# Nanobody design against a Verrucomicrobiota plasmid stabilization system protein

Target, possibly a single domain of the protein: MGGYEVFMHLTVLESVPKSGAQRQRIMNFIRSLREKPDTPGDFLDKDTSLRVRQVKIVGDYAITYWVDAPVKAVMVVDVRLADN

Starting nanobody (both chains are numbered sequentially): QVQLVESGGGSVQAGGSLRLSCAASGNVFVILKMGWFRQGPGKEREGVASIDTDEGRTYYTDSVKGRFTISQDNAKNTIYLQMNSLKPEDTAMYFCAGRTTFTDTWDRPSEYHYWGRGTQVTVSS

Backbone model:
């Protein structure tokens, strides 16, 4: 299952904490998806598209991603504060 | 935006040493890998060394292993290239580059989004 590329748009990367323990935890989780792309999130997300996405809570943040297995890629599409 | 500014280039005799610096400014938090490329006269730009800024893993082309050391100072948003035992074939324009991805592929110029203007290194025999 390893050998996946993790893709993250610049605007998503800009939403990751700039420094500190929360940045490290978030980036460690995102990097781990290269080797473990099928890591389940804490729940699934439905948007207006047909794509089902994983949501993982890391510290105070929710990380949303989905796996494009045919191209061996994980698409990290959102990082935001978990509280509403 | 991210800006990269190199310094420390110059002329040195073979066997000598130089230390290059690259200071990053602006939205530096998006840079996940930084590195050094070089381009000699009539040659293509080639990767020299690279570092993953969050995890510190380093990468080197074979011709510089044991002679060059890449390092970083995250408090100053700066990377360095310590170049020892310099040879005439190290003569080139050296460029600092940064990218927003962190794959193990490190030496392809097309994967880097931010570039400095370069600093000349000349090693005379």
């Amino acid at each position: 299952m390893g050998g996946y590329e993790v893709f993250m748009h610049l605007t998503v990367l800009e939403s990751v904490p700039k420094s500190g323990a929360q940045r490290q935890r978030i980036m460690n989780f995102i990097r781990s998806l290269r080797e473990k792309p099928d890591t389940p999130g804490d729940f699934l997300d439905k948007d207006t598209s047909l794509r089902v996405r994983q949501v993982k809570i890391v510290g105070d943040y929710a990380i949303t991603y989905w796996v494009d297995a045919p191209v061996k890629a994980v698409m990290v599409v959102d990082v935001r504060l978990a509280d509403n | 935006q991210v800006q990269l500014v190199e310094s420390g280039g110059g002329s040195v005799q073979a066997g000598g040493s130089l230390r290059l610096s690259c200071a990053a400014s602006g939205n530096v938090f998006v840079i996940l890998k930084m590195g050094w490329f070089r381009q000699g006269p009539g040659k293509e730009r080639e990767g020299v060394a690279s570092i993953d800024t969050d995890e510190g893993r380093t990468y080197y082309t074979d011709s510089v292993k044991g002679r060059f050391t890449i390092s970083q100072d995250n408090a100053k948003n700066t990377i360095y290239l310590q170049m020892n035992s310099l040879k005439p074939e190290d003569t080139a324009m050296y460029f600092c580059a940064g990218r927003t991805t962190f794959t193990d592929t490190w030496d392809r110029p097309s994967e880097y989004h931010y570039w400095g203007r370069g600093t000349q290194v000349t090693v005379s025999s």

All structures and binding effects described here came from computation, not from measurement.

## The binder's CDR loops

For the design with tyrosine in place of Phe29 in CDR1 and serine in place of Thr103 in CDR3, binding to the target probably persisted unchanged. Neither it nor the starting nanobody could be placed reliably on the target, so no contact could be assigned to either replacement. The starting sequence remained the template, the best design so far and the basis for the next one.

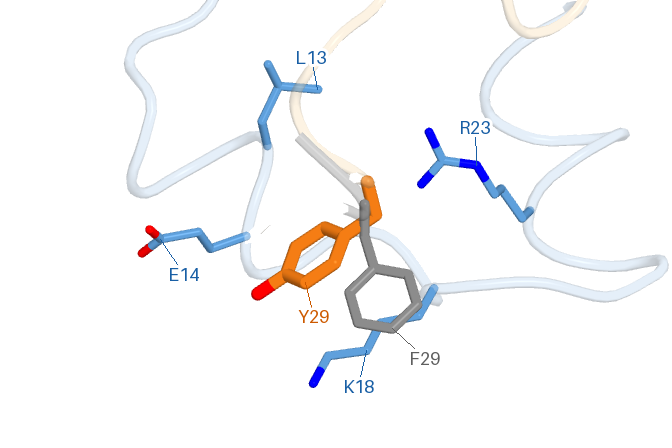
Tyrosine in place of Phe29 near target Leu13, Glu14, Lys18 and Arg23, with the old side chain gray, the new one orange and target residues blue. These views use one predicted model apiece and draw its polar contacts as dashes; the text goes by what most predictions agree on, which may be fewer bonds.

Isoleucine in place of Val30 in CDR1, with methionine in place of Phe102 in CDR3, left the nanobody about as good a binder in the prediction. This design did settle into a defined position, with Ile30 against target Leu10 and Leu13, and Met102 against target Val6, Ile30 and Arg31. Both greasy side chains thus found largely hydrophobic surroundings, but with no computed gain the pair was not kept.

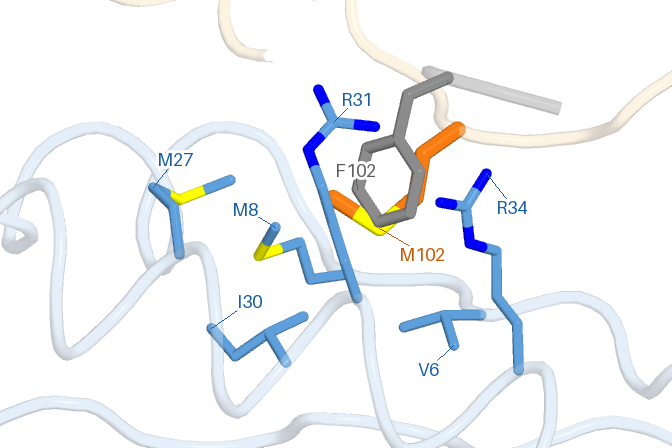
Methionine in place of Phe102, with target Val6, Met8, Met27, Ile30, Arg31 and Arg34.

Probably, tyrosine in place of Asp104 and leucine in place of Tyr114, both in CDR3, left the nanobody binding less tightly. The pair removed a negative charge and moved an aromatic ring from one part of the loop to another. Without a dependable model of either complex, contacts could not explain the loss.

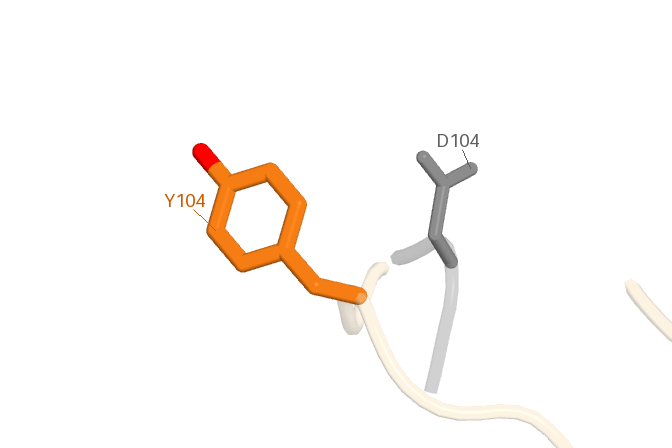
Tyrosine in place of Asp104, with the old binder laid onto the new pose and no target residue close enough to draw.

Lysine in place of Asn27 and arginine in place of Leu32, taken together, seemed to hurt predicted binding. Both added positive charge to CDR1, but the nanobody's position stayed uncertain and no particular repulsion could be identified.

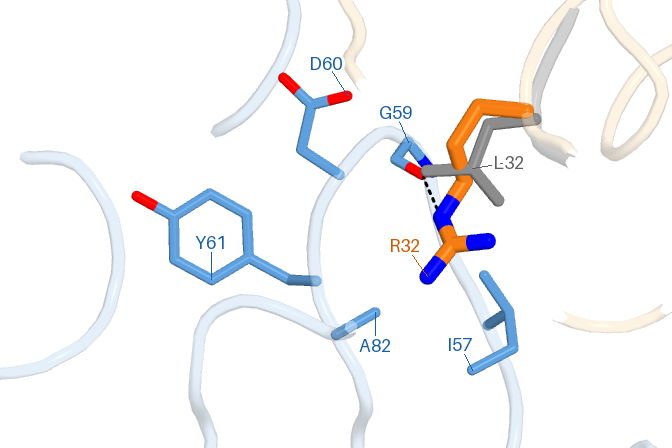
Arginine in place of Leu32 in an overlay, with target Ile57, Gly59, Asp60, Tyr61 and Ala82.

The model suggested that alanine in place of Val30 and aspartate in place of Thr103 left affinity lower than before. Alanine offered less hydrophobic surface where isoleucine had earlier met two target leucines. That was only a possible cause, since the aspartate came with it and the design had no settled binding mode.

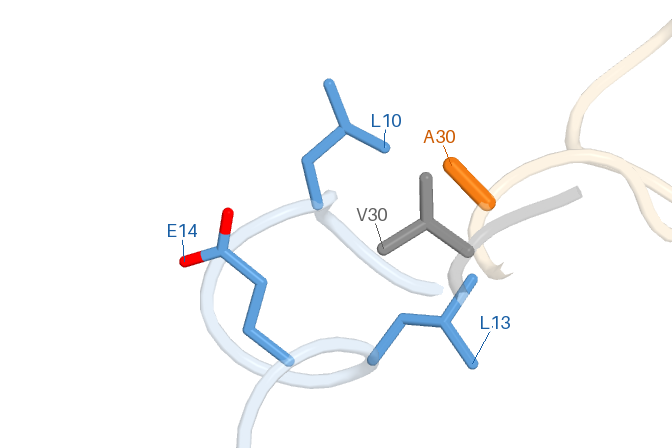
Alanine in place of Val30, with target Leu10, Leu13 and Glu14.

With serine in place of Thr103 alone, binding probably stayed about the same. The complex was defined well enough to show Ser103 just grazing target Glu5 and Arg34. Losing a methyl group at such a peripheral spot apparently mattered little, and the starting sequence stayed on as the template.

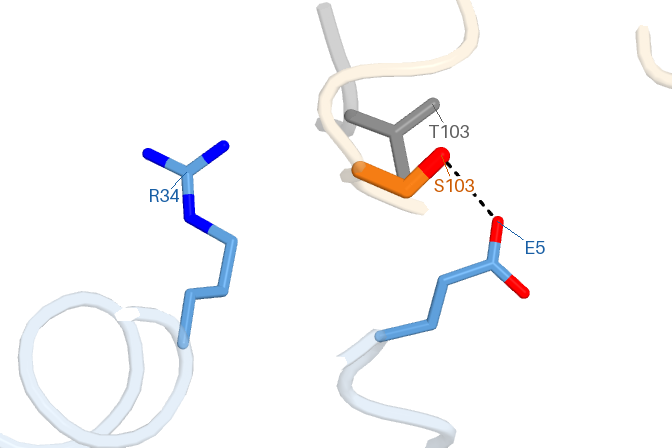
Serine in place of Thr103, with target Glu5 and Arg34.

Tyrosine in place of Leu32 in CDR1 and isoleucine in place of Asp54 in CDR2 made for a weaker predicted binder. One added bulk and the other removed a charge, but no trustworthy complex emerged to show which mattered.

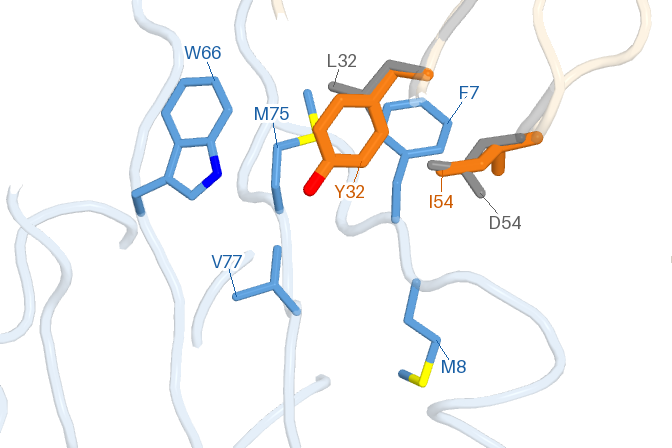
Tyrosine in place of Leu32 and isoleucine in place of Asp54 in an overlay, with target Phe7, Met8, Trp66, Met75 and Val77.

## CDR1 around position 29

Tryptophan in place of Phe29 probably left the nanobody binding far more tightly. Where the template had lacked a clear position, Trp29 now hydrogen bonded to the backbone of target Glu14 and lay against target Lys18, while its own backbone hydrogen bonded to target Arg23. The indole offered a broader face than phenylalanine and an NH donor, which plausibly anchored the loop. The earlier tyrosine, tried alongside Ser103, had given no such gain, so ring shape and donor position may both have counted. This design became the template.

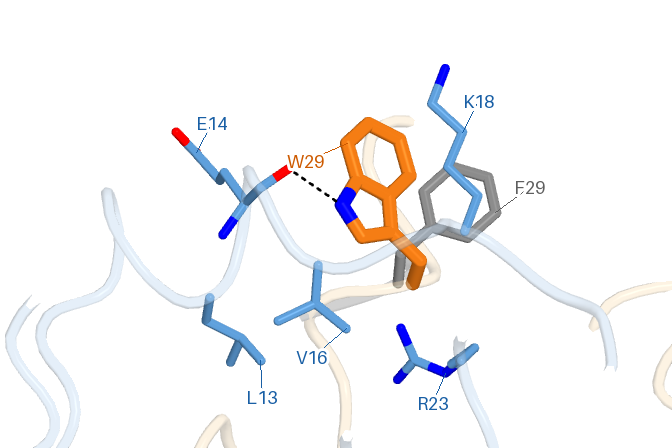
Tryptophan in place of Phe29, with target Leu13, Glu14, Val16, Lys18 and Arg23.

Alanine in place of Val28, combined with serine in place of Thr103, appeared to help binding in the model. Position 28 had no lasting target contact before or after, and position 103 went from brushing target Glu5 and Arg34 to brushing only Arg34. The binder's neighbouring Phe102 gained packing against target Met8 and lost it against Arg34. The smaller side chains may have let the loops settle differently, though the contacts gave no clear explanation. Serine alone had been neutral on the starting sequence, but neither replacement was isolated on this template. Both were carried forward.

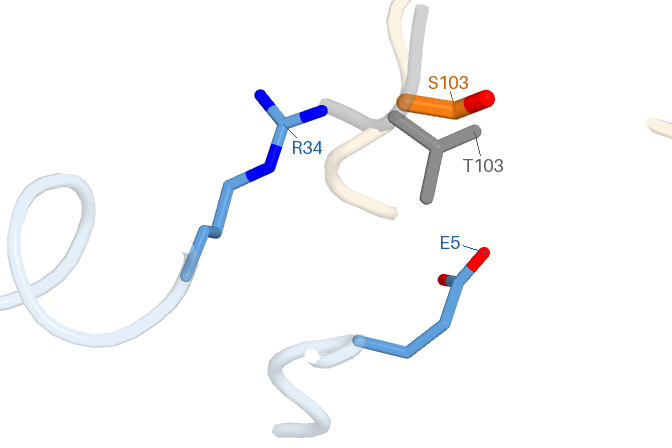
Serine in place of Thr103, shown beside target Glu5 and Arg34.

The model suggested that glutamate in place of Trp29 left affinity far lower than before. Tryptophan had engaged target Glu14, Lys18 and Arg23, whereas the glutamate design had no reliable placement. A carboxylate could neither donate a hydrogen bond to the target backbone nor supply a flat packing surface, and the nearby positive charges evidently did not compensate. Trp29 was retained.

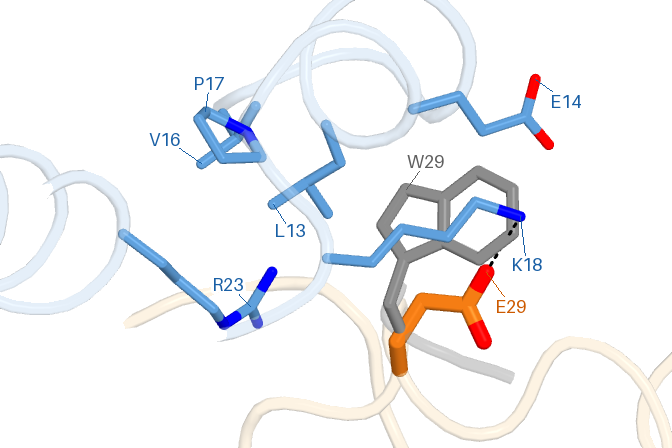
Glutamate in place of Trp29, with target Leu13, Glu14, Val16, Pro17, Lys18 and Arg23.

## CDR3, CDR1 and the target's strands

For the design with leucine in place of Thr100 and serine in place of Thr101, both in CDR3, binding probably improved. Thr100 had only skimmed target Leu10 and Leu13, and Thr101 had made no consistent contact. Now the nanobody shifted on the target, and Leu100 packed against the ring of target Phe7. Ser101 sat against target Glu5, hydrogen bonding to it and to the backbone of target Val6. A hydrophobic side chain on an aromatic ring and a small hydroxyl beside polar groups both made chemical sense, but their contributions could not be separated.

The shift also rearranged CDR1. Trp29 left target Glu14, Lys18 and Arg23 for a patch including target Phe7 and Met8, and Ala28 formed a backbone-to-backbone hydrogen bond with target Leu10. This design became the template.

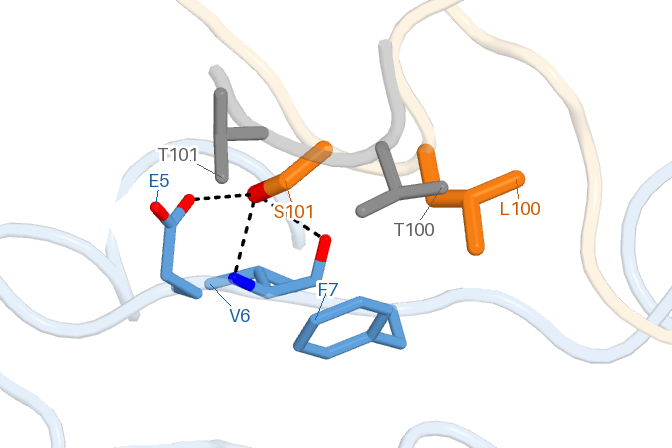
Leucine in place of Thr100 and serine in place of Thr101 in an overlay, with target Glu5, Val6 and Phe7.

Tyrosine in place of Leu100 and phenylalanine in place of Ser103 left a much weaker binder in the prediction. Leu100 had rested on target Phe7 and Ser103 had lightly touched target Arg34, but with the two rings installed the complex was no longer well defined. Either ring may have been too bulky for the way CDR3 lay on the target.

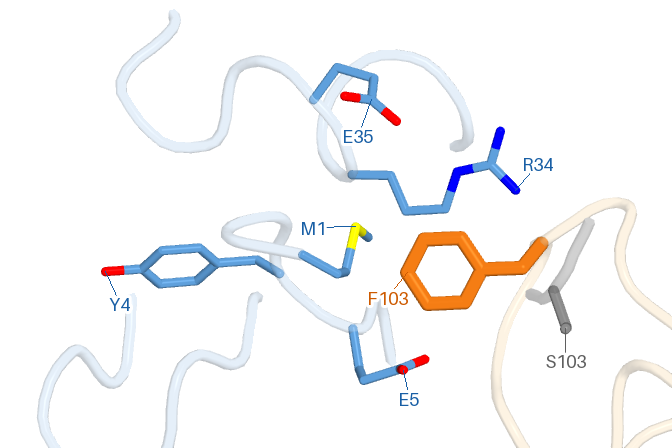
Phenylalanine in place of Ser103, with target Met1, Tyr4, Glu5, Arg34 and Glu35.

Probably, asparagine in place of Trp29 and serine in place of Asp104 left the nanobody binding far less tightly. In the template, Trp29 covered target Phe7, Met8, His9, Met75 and Val77, and Asp104 formed a salt bridge with target Arg34. The new design had no dependable position. A small amide was presumably a poor cover for that mostly hydrophobic patch, and serine had no charge to offer the arginine, so either loss could have been responsible.

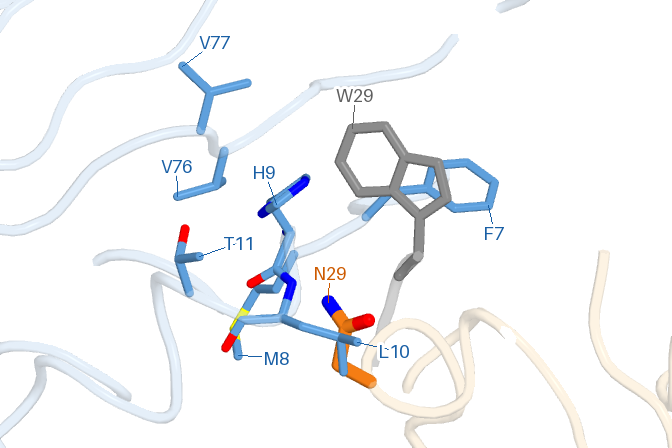
Asparagine in place of Trp29 in an overlay, with target Phe7, Met8, His9, Leu10, Val76 and Val77.

Phenylalanine in place of Trp29 and threonine in place of Ser103, both returns to the starting residues, seemed roughly neutral for predicted binding. Phe29 kept the packing on target Phe7, Met8, His9 and Met75, missing only Val77, and Thr103 grazed target Arg34 as serine had. The binder's Ser101 lost its bond to the target Val6 backbone but gained contact with target Phe7. In the shifted arrangement, position 29 apparently needed an aromatic ring more than it needed tryptophan itself. The template kept Trp29 and Ser103.

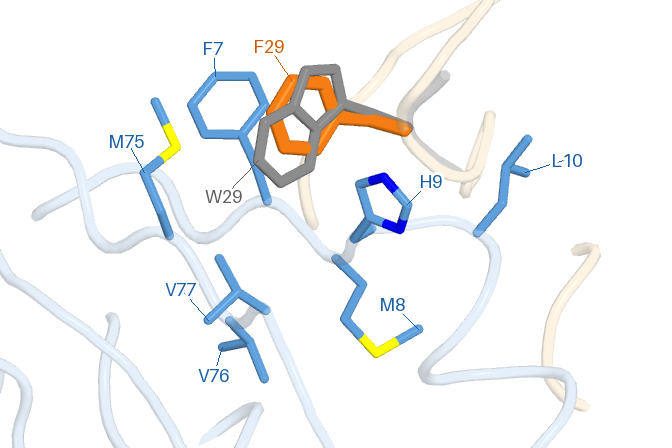
Phenylalanine in place of Trp29, with target Phe7, Met8, His9, Leu10, Met75 and Val77.

## Contacts along the target's helices and adjoining strand

The model suggested that leucine in place of Val30 and leucine in place of Glu55, in CDR2, left affinity far lower than before. Val30 had paired its backbone with that of target Met8 while packing against Met8, Leu10 and Leu13. Glu55 had formed salt bridges with target Arg23 and Arg31. The new design could not be placed with confidence. Leucine at 55 could not pair with the arginines, and at 30 it may have fitted less well than the compact valine.

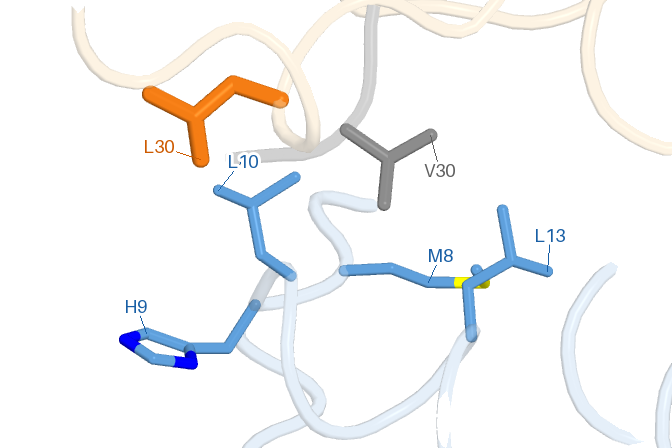
Leucine in place of Val30 in an overlay, with target Met8, His9, Leu10 and Leu13.

For the design with leucine in place of Ser101, binding probably deteriorated sharply. Serine had hydrogen bonded to target Glu5 and the backbone of Val6, and with leucine no clear binding mode remained. As a lone replacement, it showed that this position mattered. The likely reason was a bulky, nonpolar side chain forced into a close, polar site. Size may have counted as well as the hydroxyl, since earlier templates with threonine here had made no steady contact at this position, where one could be assessed.

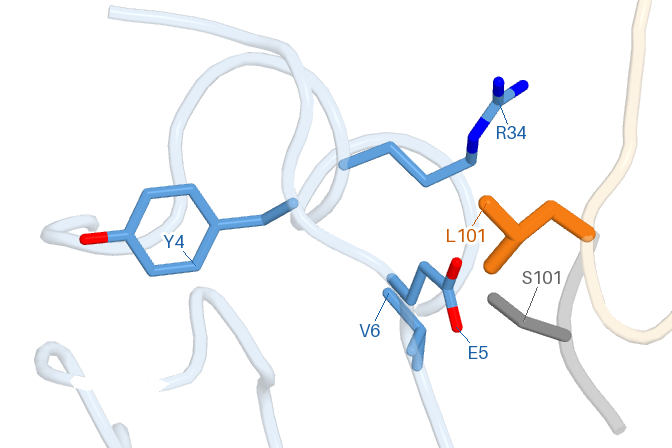
Leucine in place of Ser101, with target Tyr4, Glu5, Val6 and Arg34.

Glutamine in place of Val30 and tyrosine in place of Glu55 left the nanobody a far weaker predicted binder, again without a reliable position. Glutamine brought a polar amide to the site that valine had filled among target Met8, Leu10 and Leu13. Tyrosine removed the charge that had paired with target Arg23 and Arg31. Because positions 30 and 55 again changed together, the blame could not be divided.

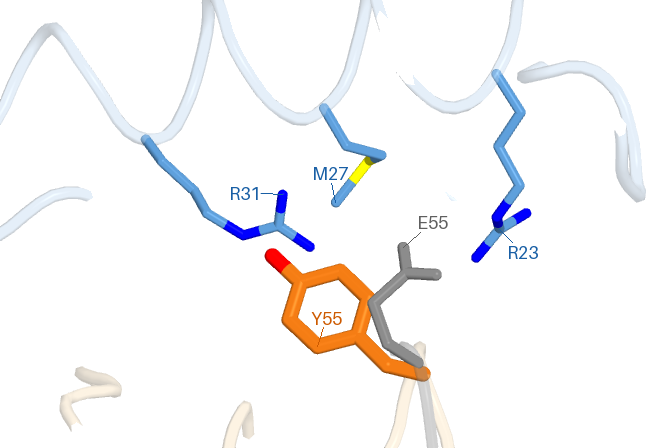
Tyrosine in place of Glu55 in an overlay, with target Arg23, Met27 and Arg31.

Probably, arginine in place of Leu32 and leucine in place of Phe102 left the nanobody binding much less tightly. Leu32 had sat at the fringe of target Val6 and Met8. Phe102 had been packed among target Val6, Met27, Ile30, Arg31 and Arg34, spanning strand and helix. The new complex was too uncertain to interpret, but leucine may have underfilled that site, and arginine brought a charge close to hydrophobic surface.

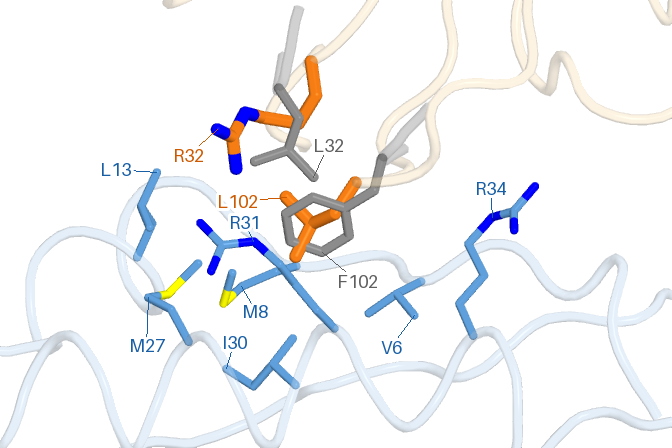
Leucine in place of Phe102 and arginine in place of Leu32, with target Val6, Met8, Leu13, Met27, Ile30, Arg31 and Arg34.

Isoleucine in place of Val30, together with leucine in place of Phe102, seemed to hurt predicted binding badly. Neither the contacts of Val30 around target Met8 nor those of Phe102 between strand and helix could be confirmed for the new residues, as the placement became unreliable. Leu102 was common to this design and the previous one, which made it a suspect, although it was never tried alone. Isoleucine at 30 had been tolerated alongside the longer, more flexible methionine at 102, but only on the poorly placed starting sequence.

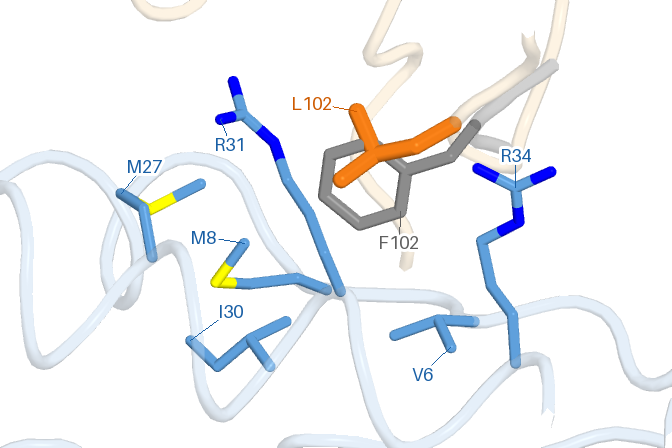
Leucine in place of Phe102, with target Val6, Met8, Met27, Ile30, Arg31 and Arg34.

## The whole interface

The best design overall was the template that introduced Leu100 and Ser101, and it also carried Ala28, Trp29 and Ser103 from earlier replacements. It was predicted to bind far better than the starting nanobody, with a confidently modelled interface.

Its sequence: QVQLVESGGGSVQAGGSLRLSCAASGNAWVILKMGWFRQGPGKEREGVASIDTDEGRTYYTDSVKGRFTISQDNAKNTIYLQMNSLKPEDTAMYFCAGRLSFSDTWDRPSEYHYWGRGTQVTVSS

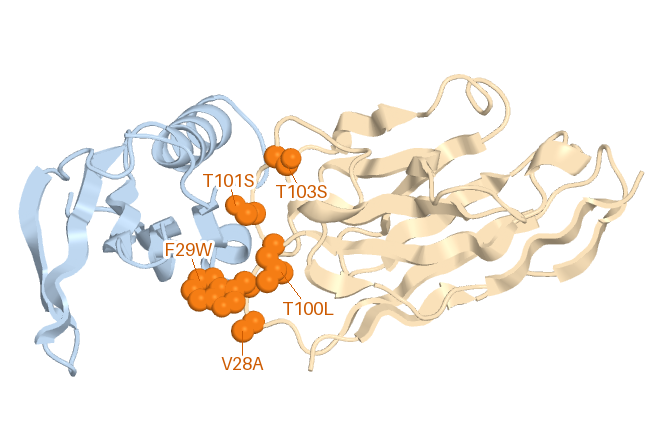
The final complex, with the target pale blue, the binder pale orange and the side chains that differ from the start as orange spheres.

## What the target wants from a binder

The predictions favored a binder that lay along the target from Glu5 to Leu10 and reached onto the helical surface beside it. In CDR1, this meant backbone hydrogen bonds from positions 28 and 30 to target Leu10 and Met8, and a compact valine at 30 against target Met8, Leu10 and Leu13. Position 29 called for an aromatic ring over target Phe7, Met8, His9 and Met75. Tryptophan gave the large early gain, although phenylalanine served about as well once the binder had shifted.

In CDR3, the favored pattern was leucine at 100 on target Phe7, a small hydroxyl-bearing serine at 101 by target Glu5 and Val6, and phenylalanine at 102 between strand and helix. The peripheral position 103 accepted serine or threonine.

Complementary charges surrounded this core. Binder Asp54 paired with target Arg31 and also packed against target Leu13 and Met27. Binder Glu55 paired with target Arg23 and Arg31, Asp104 with target Arg34, and Arg99 with target Glu5. Every design that removed one of these acidic residues was predicted to bind less well, though each carried a second replacement, and Arg99 was never varied.

The clearest things to avoid, by these predictions, were glutamate at 29 and leucine at 101, each very damaging alone. Evidence from paired replacements also argued against asparagine at 29, changing Val30 in the final arrangement, arginine or tyrosine at 32, leucine at 102, and large rings at 100 and 103.